Designing a minibinder against cytochrome C

The target is cytochrome C from Pseudomonadota.

Target sequence: MEPCGQTRGMGQGREMDFGQNSSNNQTPIADDTREFVKMPEMARKIMRKRMLNNLMALNQIHGLLADGKLKDAADIAETQIGNRRIDGGTGKGPSQFMPIGMRQMAMSMHKSVNEFARIARTGETTKAYTALQTITSVCVACHLSYRTQ

Starting binder sequence: MSRDEEFARLMMALQALQQMFQDFLRRRRRDDDDDDDDDDRKRRIKRMFHRMFRDLLFKMIRILR

Co-folded model of the target and the binder:
Amino acid sequence: MEPCGQTRGMGQGREMDFGQNSSNNQTPIADDTREFVKMPEMARKIMRKRMLNNLMALNQIHGLLADGKLKDAADIAETQIGNRRIDGGTGKGPSQFMPIGMRQMAMSMHKSVNEFARIARTGETTKAYTALQTITSVCVACHLSYRTQ
Amino acid sequence: MSRDEEFARLMMALQALQQMFQDFLRRRRRDDDDDDDDDDRKRRIKRMFHRMFRDLLFKMIRILR
């Protein structure tokens, strides 16, 4: 979830795009309602790697569901996303810089992924796809709420 | 468009695509039972959705790399 989205509109001067924004003459800082999360560069790199691994797992899950391999999709979901804490349980990683709301969304991500896995193991394909929508909703909520850049 | 904006747009597009696929699946159940010709068409539509999911996820992956 590291790139929780941010417009890189430039402020001014000839080193940057003219004006404060693209077409409206101004992009005040107040227009970005996302909460800035201050993280060291190493923590941001760890978050980016985790986000990349999560996307790769989501792609594998979609392919396995398409092939009717729901049990394998559940296994990938649990092992690659649901049971992998970002800090590995040490408390020394990126989670120490996350505000409580962001940590709560991270917990919701793990919960929704493990619920998807439980449902997928029942063999109920349509319900498994519904559970997958819930995972995506958590992803969107975090990326619309927080920024690290 | 910035990379952050494009990534957020792609994530919302994934959400919308998932909804379209669920609507497709729901319509199929409401019809109760399909004709023989309909099975082949629905299988092709499912493959189209799965290619779109894969392509969208790969676009997001490339932004992060």

All structures and effects described here are predictions from a model, and none has been checked by experiment.

Q: Binder Q18, in the first helix, lies against target Q133 and T136 and hydrogen-bonds to T136. What does Q18E do?

A: The design comes out behind its parent sequence, the best so far, in the prediction. E18 keeps the same contacts, so they do not explain the result. There may be a cost to placing a negative charge against these neutral residues.

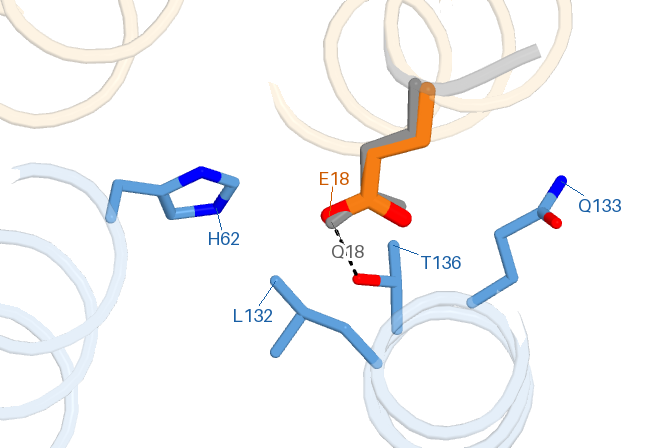
Q18E beside target H62, L132, Q133 and T136, with the old side chain gray, the new one orange and target residues blue. These views use one predicted model apiece and draw its polar contacts as dashes; the text goes by what most predictions agree on, which may be fewer bonds.

Q: Binder D4 has no steady target contact, while L64, in the second helix, meets target M51, L52 and L55 and makes a backbone hydrogen bond to R48. What follows from D4G with L64W?

A: The predicted effect is strongly negative, and the binder cannot be placed reliably. Tryptophan may be too bulky here, or glycine may loosen the first helix; the two cannot be separated.

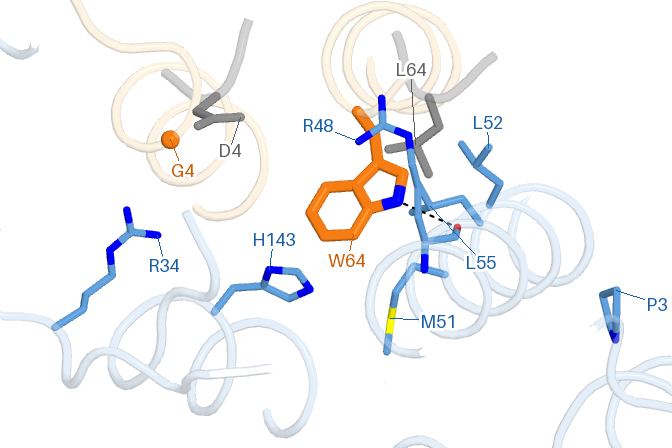
L64W and D4G, with target residues including R48, M51, L52 and L55.

Q: Binder K46, in the second helix, makes no lasting contact with the target. How does K46I fare?

A: It falls behind in the prediction. I46 finds no partner either, and binder L57 loses target H62. The contacts offer no clear cause.

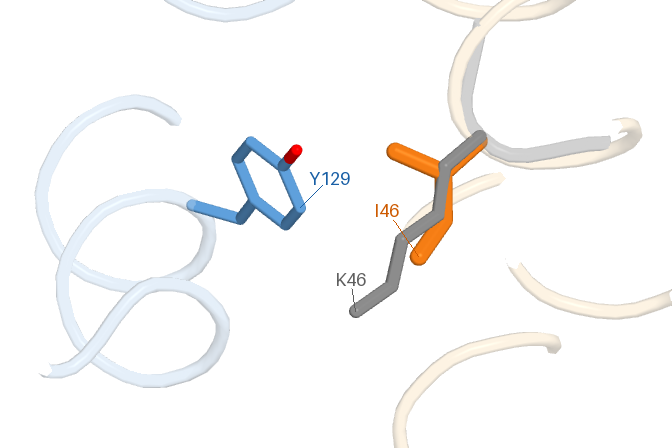
K46I and target Y129, with the old binder overlaid on the new pose.

Q: Binder F21 rests against target Y129, and R29 only grazes target T126. What happens with F21V and R29K together?

A: The design lands far behind in the prediction. The new residues keep those partners, but the binder shifts, and its H50, L57 and I61 lose target A66, H62 and M56, respectively. Removing an aromatic ring beside Y129 is a plausible cause, though neither change is tried alone.

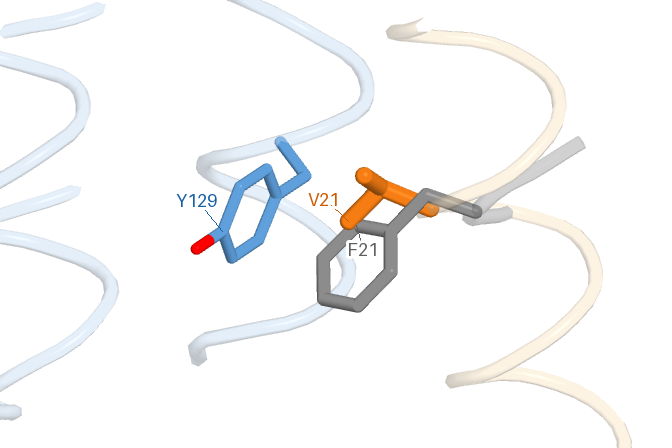
F21V beside target Y129.

Q: Binder L57 sits against target L58, N59 and H62 in the middle of the second helix's contact surface. What about L57I?

A: The prediction is about level with the parent sequence, which is kept. I57 holds L58 and N59 and trades H62 for L55, suggesting that either hydrophobic shape suits this spot.

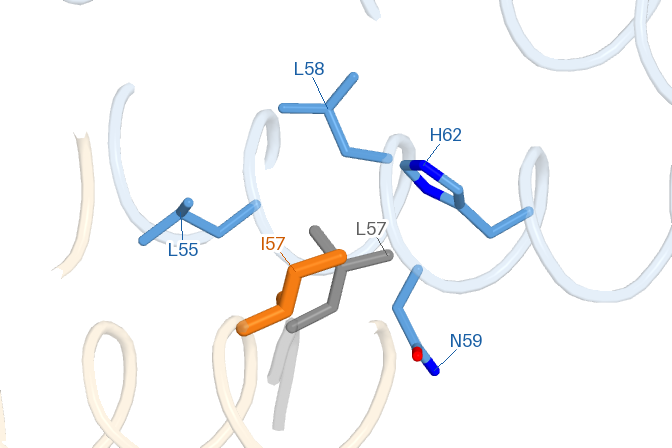
L57I with target L55, L58, N59 and H62.

Q: Binder I61 covers a hydrophobic patch formed by target L52, L55 and M56. What is the effect of I61V?

A: The predicted effect is negative. V61 retains L52 and L55 but loses M56, and the binder shifts. Valine, one carbon smaller, probably fills the patch less well.

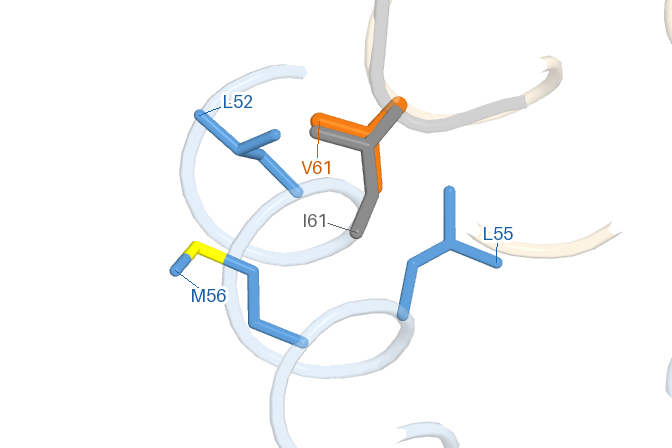
I61V with target L52, L55 and M56.

Q: At the same position, where isoleucine meets target L52, L55 and M56, what does I61K do?

A: This design comes out far behind in the prediction, with no dependable binding arrangement. Burying a charge among leucine and methionine side chains is likely to be costly.

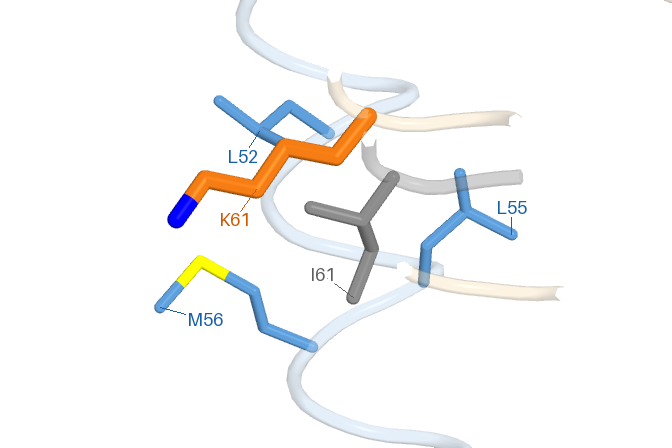
I61K with target L52, L55 and M56.

Q: Binder H50 touches target A66 and Y129, and I61 covers the L52, L55 and M56 patch. How does H50F with I61L compare?

A: The predicted effect is large and negative. L61 keeps the patch, but F50 exchanges its partners for target H62. The binder shifts, its L14 losing target T136 and its L57 losing H62. Either new shape could be disturbing the way the helices sit.

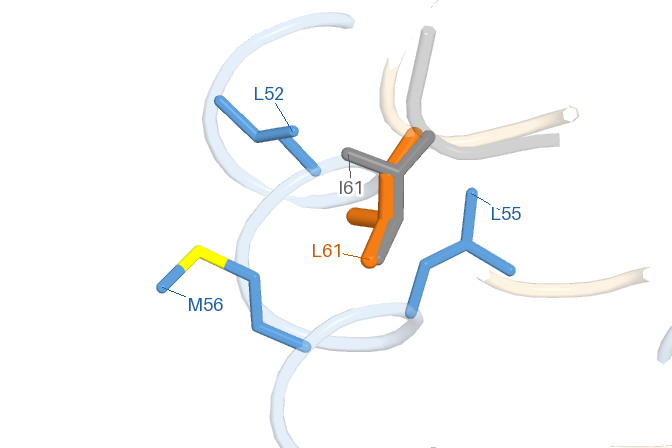
I61L with target L52, L55 and M56.

Q: Binder K46 has no steady partner, and H50 lies against target A66 and Y129. What comes of K46I with H50R?

A: The design comes out ahead in the prediction and becomes the parent sequence, carrying both changes forward. R50 hydrogen-bonds to target N59, including its backbone, and lies along H62, G63 and A66. I46 now touches A66, and binder D4 and F7 reach target T7.

Since K46I alone falls behind, the arginine appears to make the difference, probably because it is long enough to lie along the target helix and donate hydrogen bonds at its tip. Whether it needs I46 beside it is unknown.

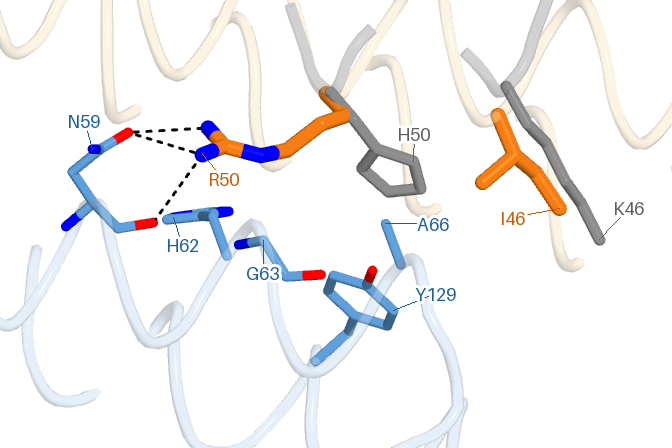
H50R and K46I with target N59, H62, G63, A66 and Y129.

Q: Binder I61 contacts target L52, L55 and M56, and the terminal R65 leans on L52. What do I61A and R65H do together?

A: They put the design behind in the prediction. A61 hardly reaches the patch, and H65 has no steady contact. The result fits the idea that position 61 needs hydrophobic bulk, although R65H may contribute.

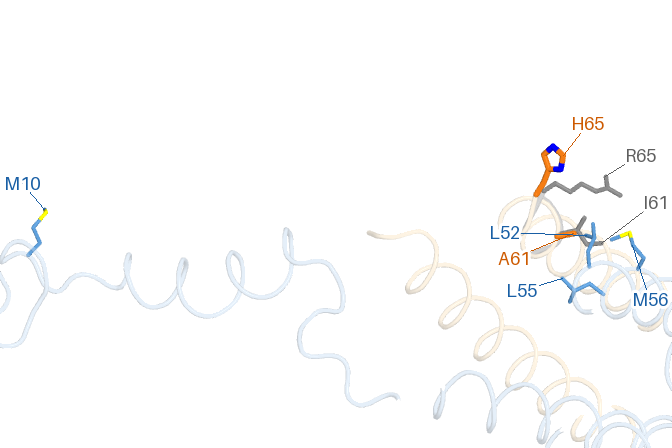
I61A and R65H with target M10, L52, L55 and M56.

Q: In the parent sequence, binder F7 nestles among target T7, M51, L55 and H143, and R65 touches target L52. What about F7V with R65F?

A: Here the predicted effect is negative. F65 keeps L52, but V7 only brushes H143, and binder M11 loses target V140. Valine seems too small to bridge the target helices as the ring does, though the paired change leaves the cause uncertain.

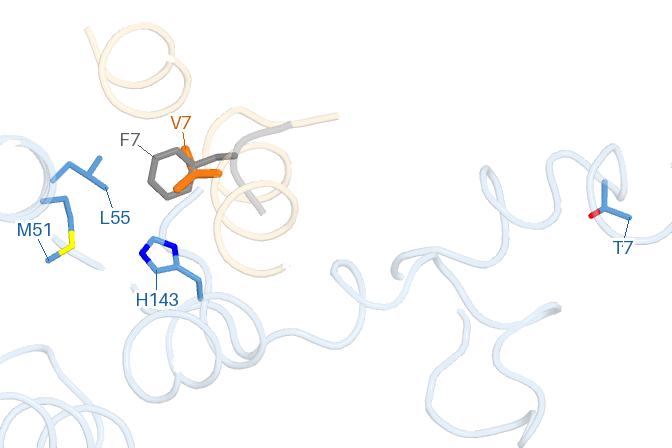
F7V with target T7, M51, L55 and H143.

Q: Binder Q22 lies against target Y129, T130 and Q133 and hydrogen-bonds to T130. How does Q22V fare?

A: The predicted effect is positive, and V22 joins I46 and R50 in the new parent sequence. Valine keeps Y129 and Q133, while binder R26 takes over the hydrogen bond to T130. Binder L25 gains target T126, and D4 gains target R34. A compact nonpolar residue may suit the tyrosine ring and let its neighbors approach, so giving up a hydrogen bond need not hurt when another residue can supply it.

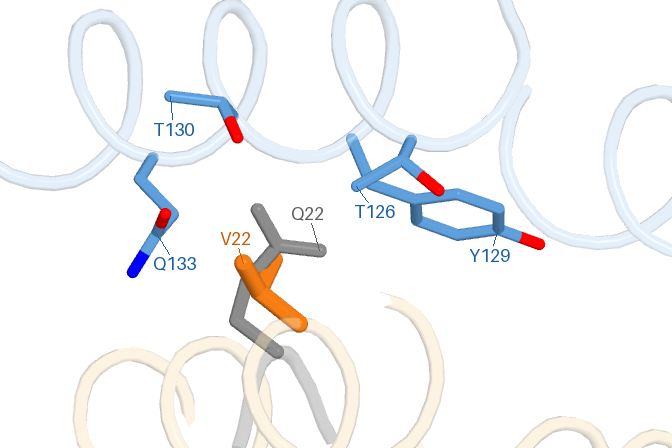
Q22V with target T126, Y129, T130 and Q133.

Q: Binder M12 touches target V140, and L64 now contacts target M51 and L52. What is the result of M12L with L64A?

A: The design roughly ties in the prediction, and the parent sequence stays. L12 only skims V140, A64 retains just L52, and binder I61 loses L52. Both positions may be peripheral enough to tolerate lighter contact, unless the changes offset each other.

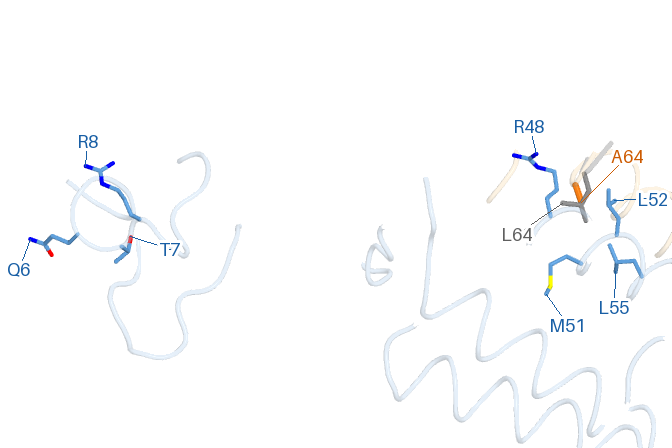
L64A with target residues including R48, M51, L52 and L55.

Q: Binder R3, at the start of the first helix, has no steady target partner. What does R3K do?

A: The predicted effect is about neutral, and the change is not kept. K3 also stays free of steady contact, as might be expected when one exposed positive residue replaces another.

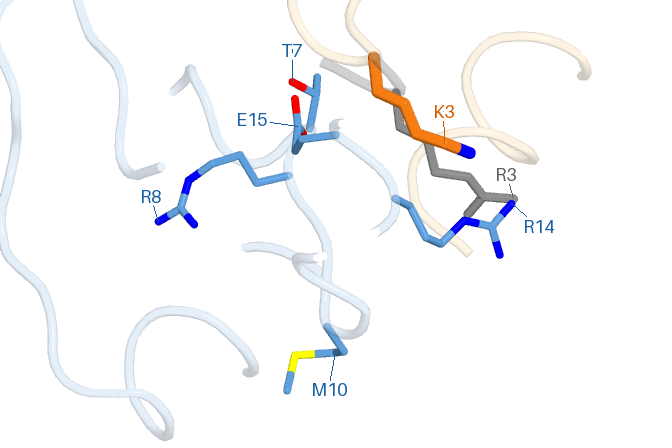
R3K with target T7, R8, M10, R14 and E15.

Q: Binder Q15 lies against target T136 and hydrogen-bonds to S137. What happens with Q15D?

A: The prediction puts it behind. D15 loses both partners and touches target V140 instead, while binder D4 loses target R34. Aspartate is probably too short to keep glutamine's hydrogen bond, and its charge is a poor match for valine.

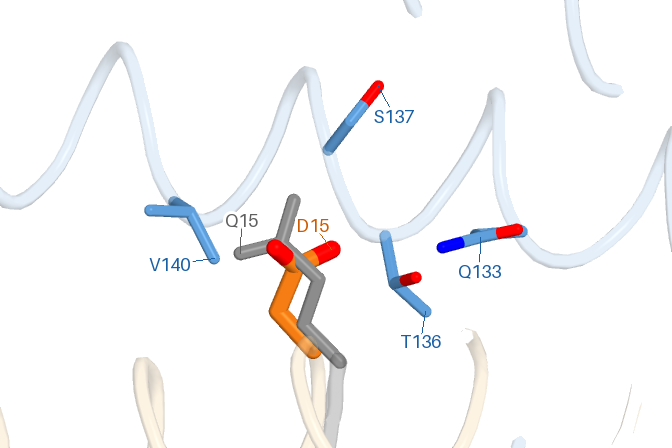
Q15D with target Q133, T136, S137 and V140.

Q: Binder M12 rests on target V140. How does M12I compare?

A: It comes out about even in the prediction and is not carried forward. I12 makes only glancing contact with V140, and binder D4 loses target R34. As with leucine here, the packing at position 12 appears to matter little.

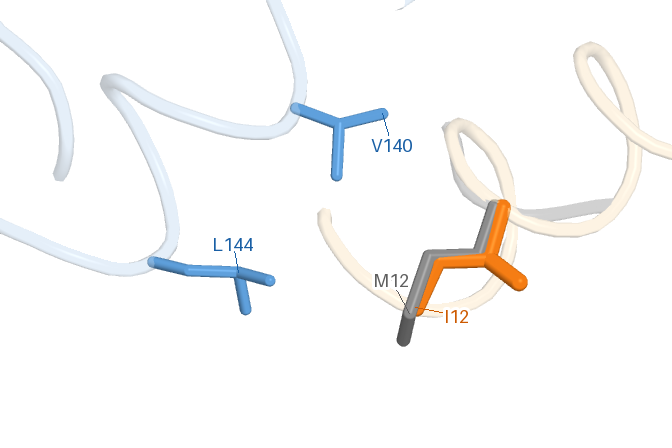
M12I with target V140 and L144.

The best design overall carries Q22V, K46I and H50R. It comes out ahead of the starting binder in the prediction, and its interface is modelled with confidence.

Final binder sequence: MSRDEEFARLMMALQALQQMFVDFLRRRRRDDDDDDDDDDRKRRIIRMFRRMFRDLLFKMIRILR

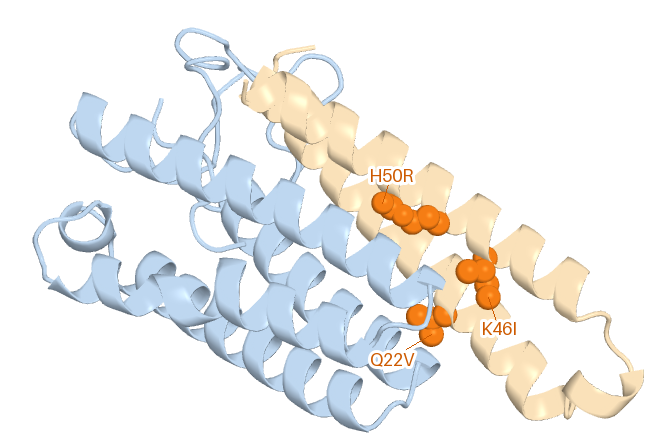
The whole final complex, with the target pale blue, the binder pale orange and side chains that differ from the start as orange spheres.

The predictions favor a binder whose second helix covers the target's hydrophobic stretch from M51 to L58. Isoleucine is preferred at binder position 61, against target L52, L55 and M56, while position 57 accepts leucine or isoleucine. Toward the other end of that helix, they favor arginine at 50, hydrogen-bonded to target N59, in the company of I46 against target A66.

On the first helix, they favor neutral glutamines at binder positions 15 and 18, bonding to target S137 and T136, and a compact valine at 22 against target Y129, with binder R26 serving T130. The binder's phenylalanines at 7, between target L55 and H143, and at 21, beside Y129, look worth keeping, though that evidence comes from paired changes. Binder positions 3 and 12 tolerate the conservative changes tried.

The predictions argue against a charged or smaller residue at binder position 61 and against the acidic replacements tried at 15 and 18. Less certainly, they also discourage shrinking either of those phenylalanines or placing tryptophan at 64.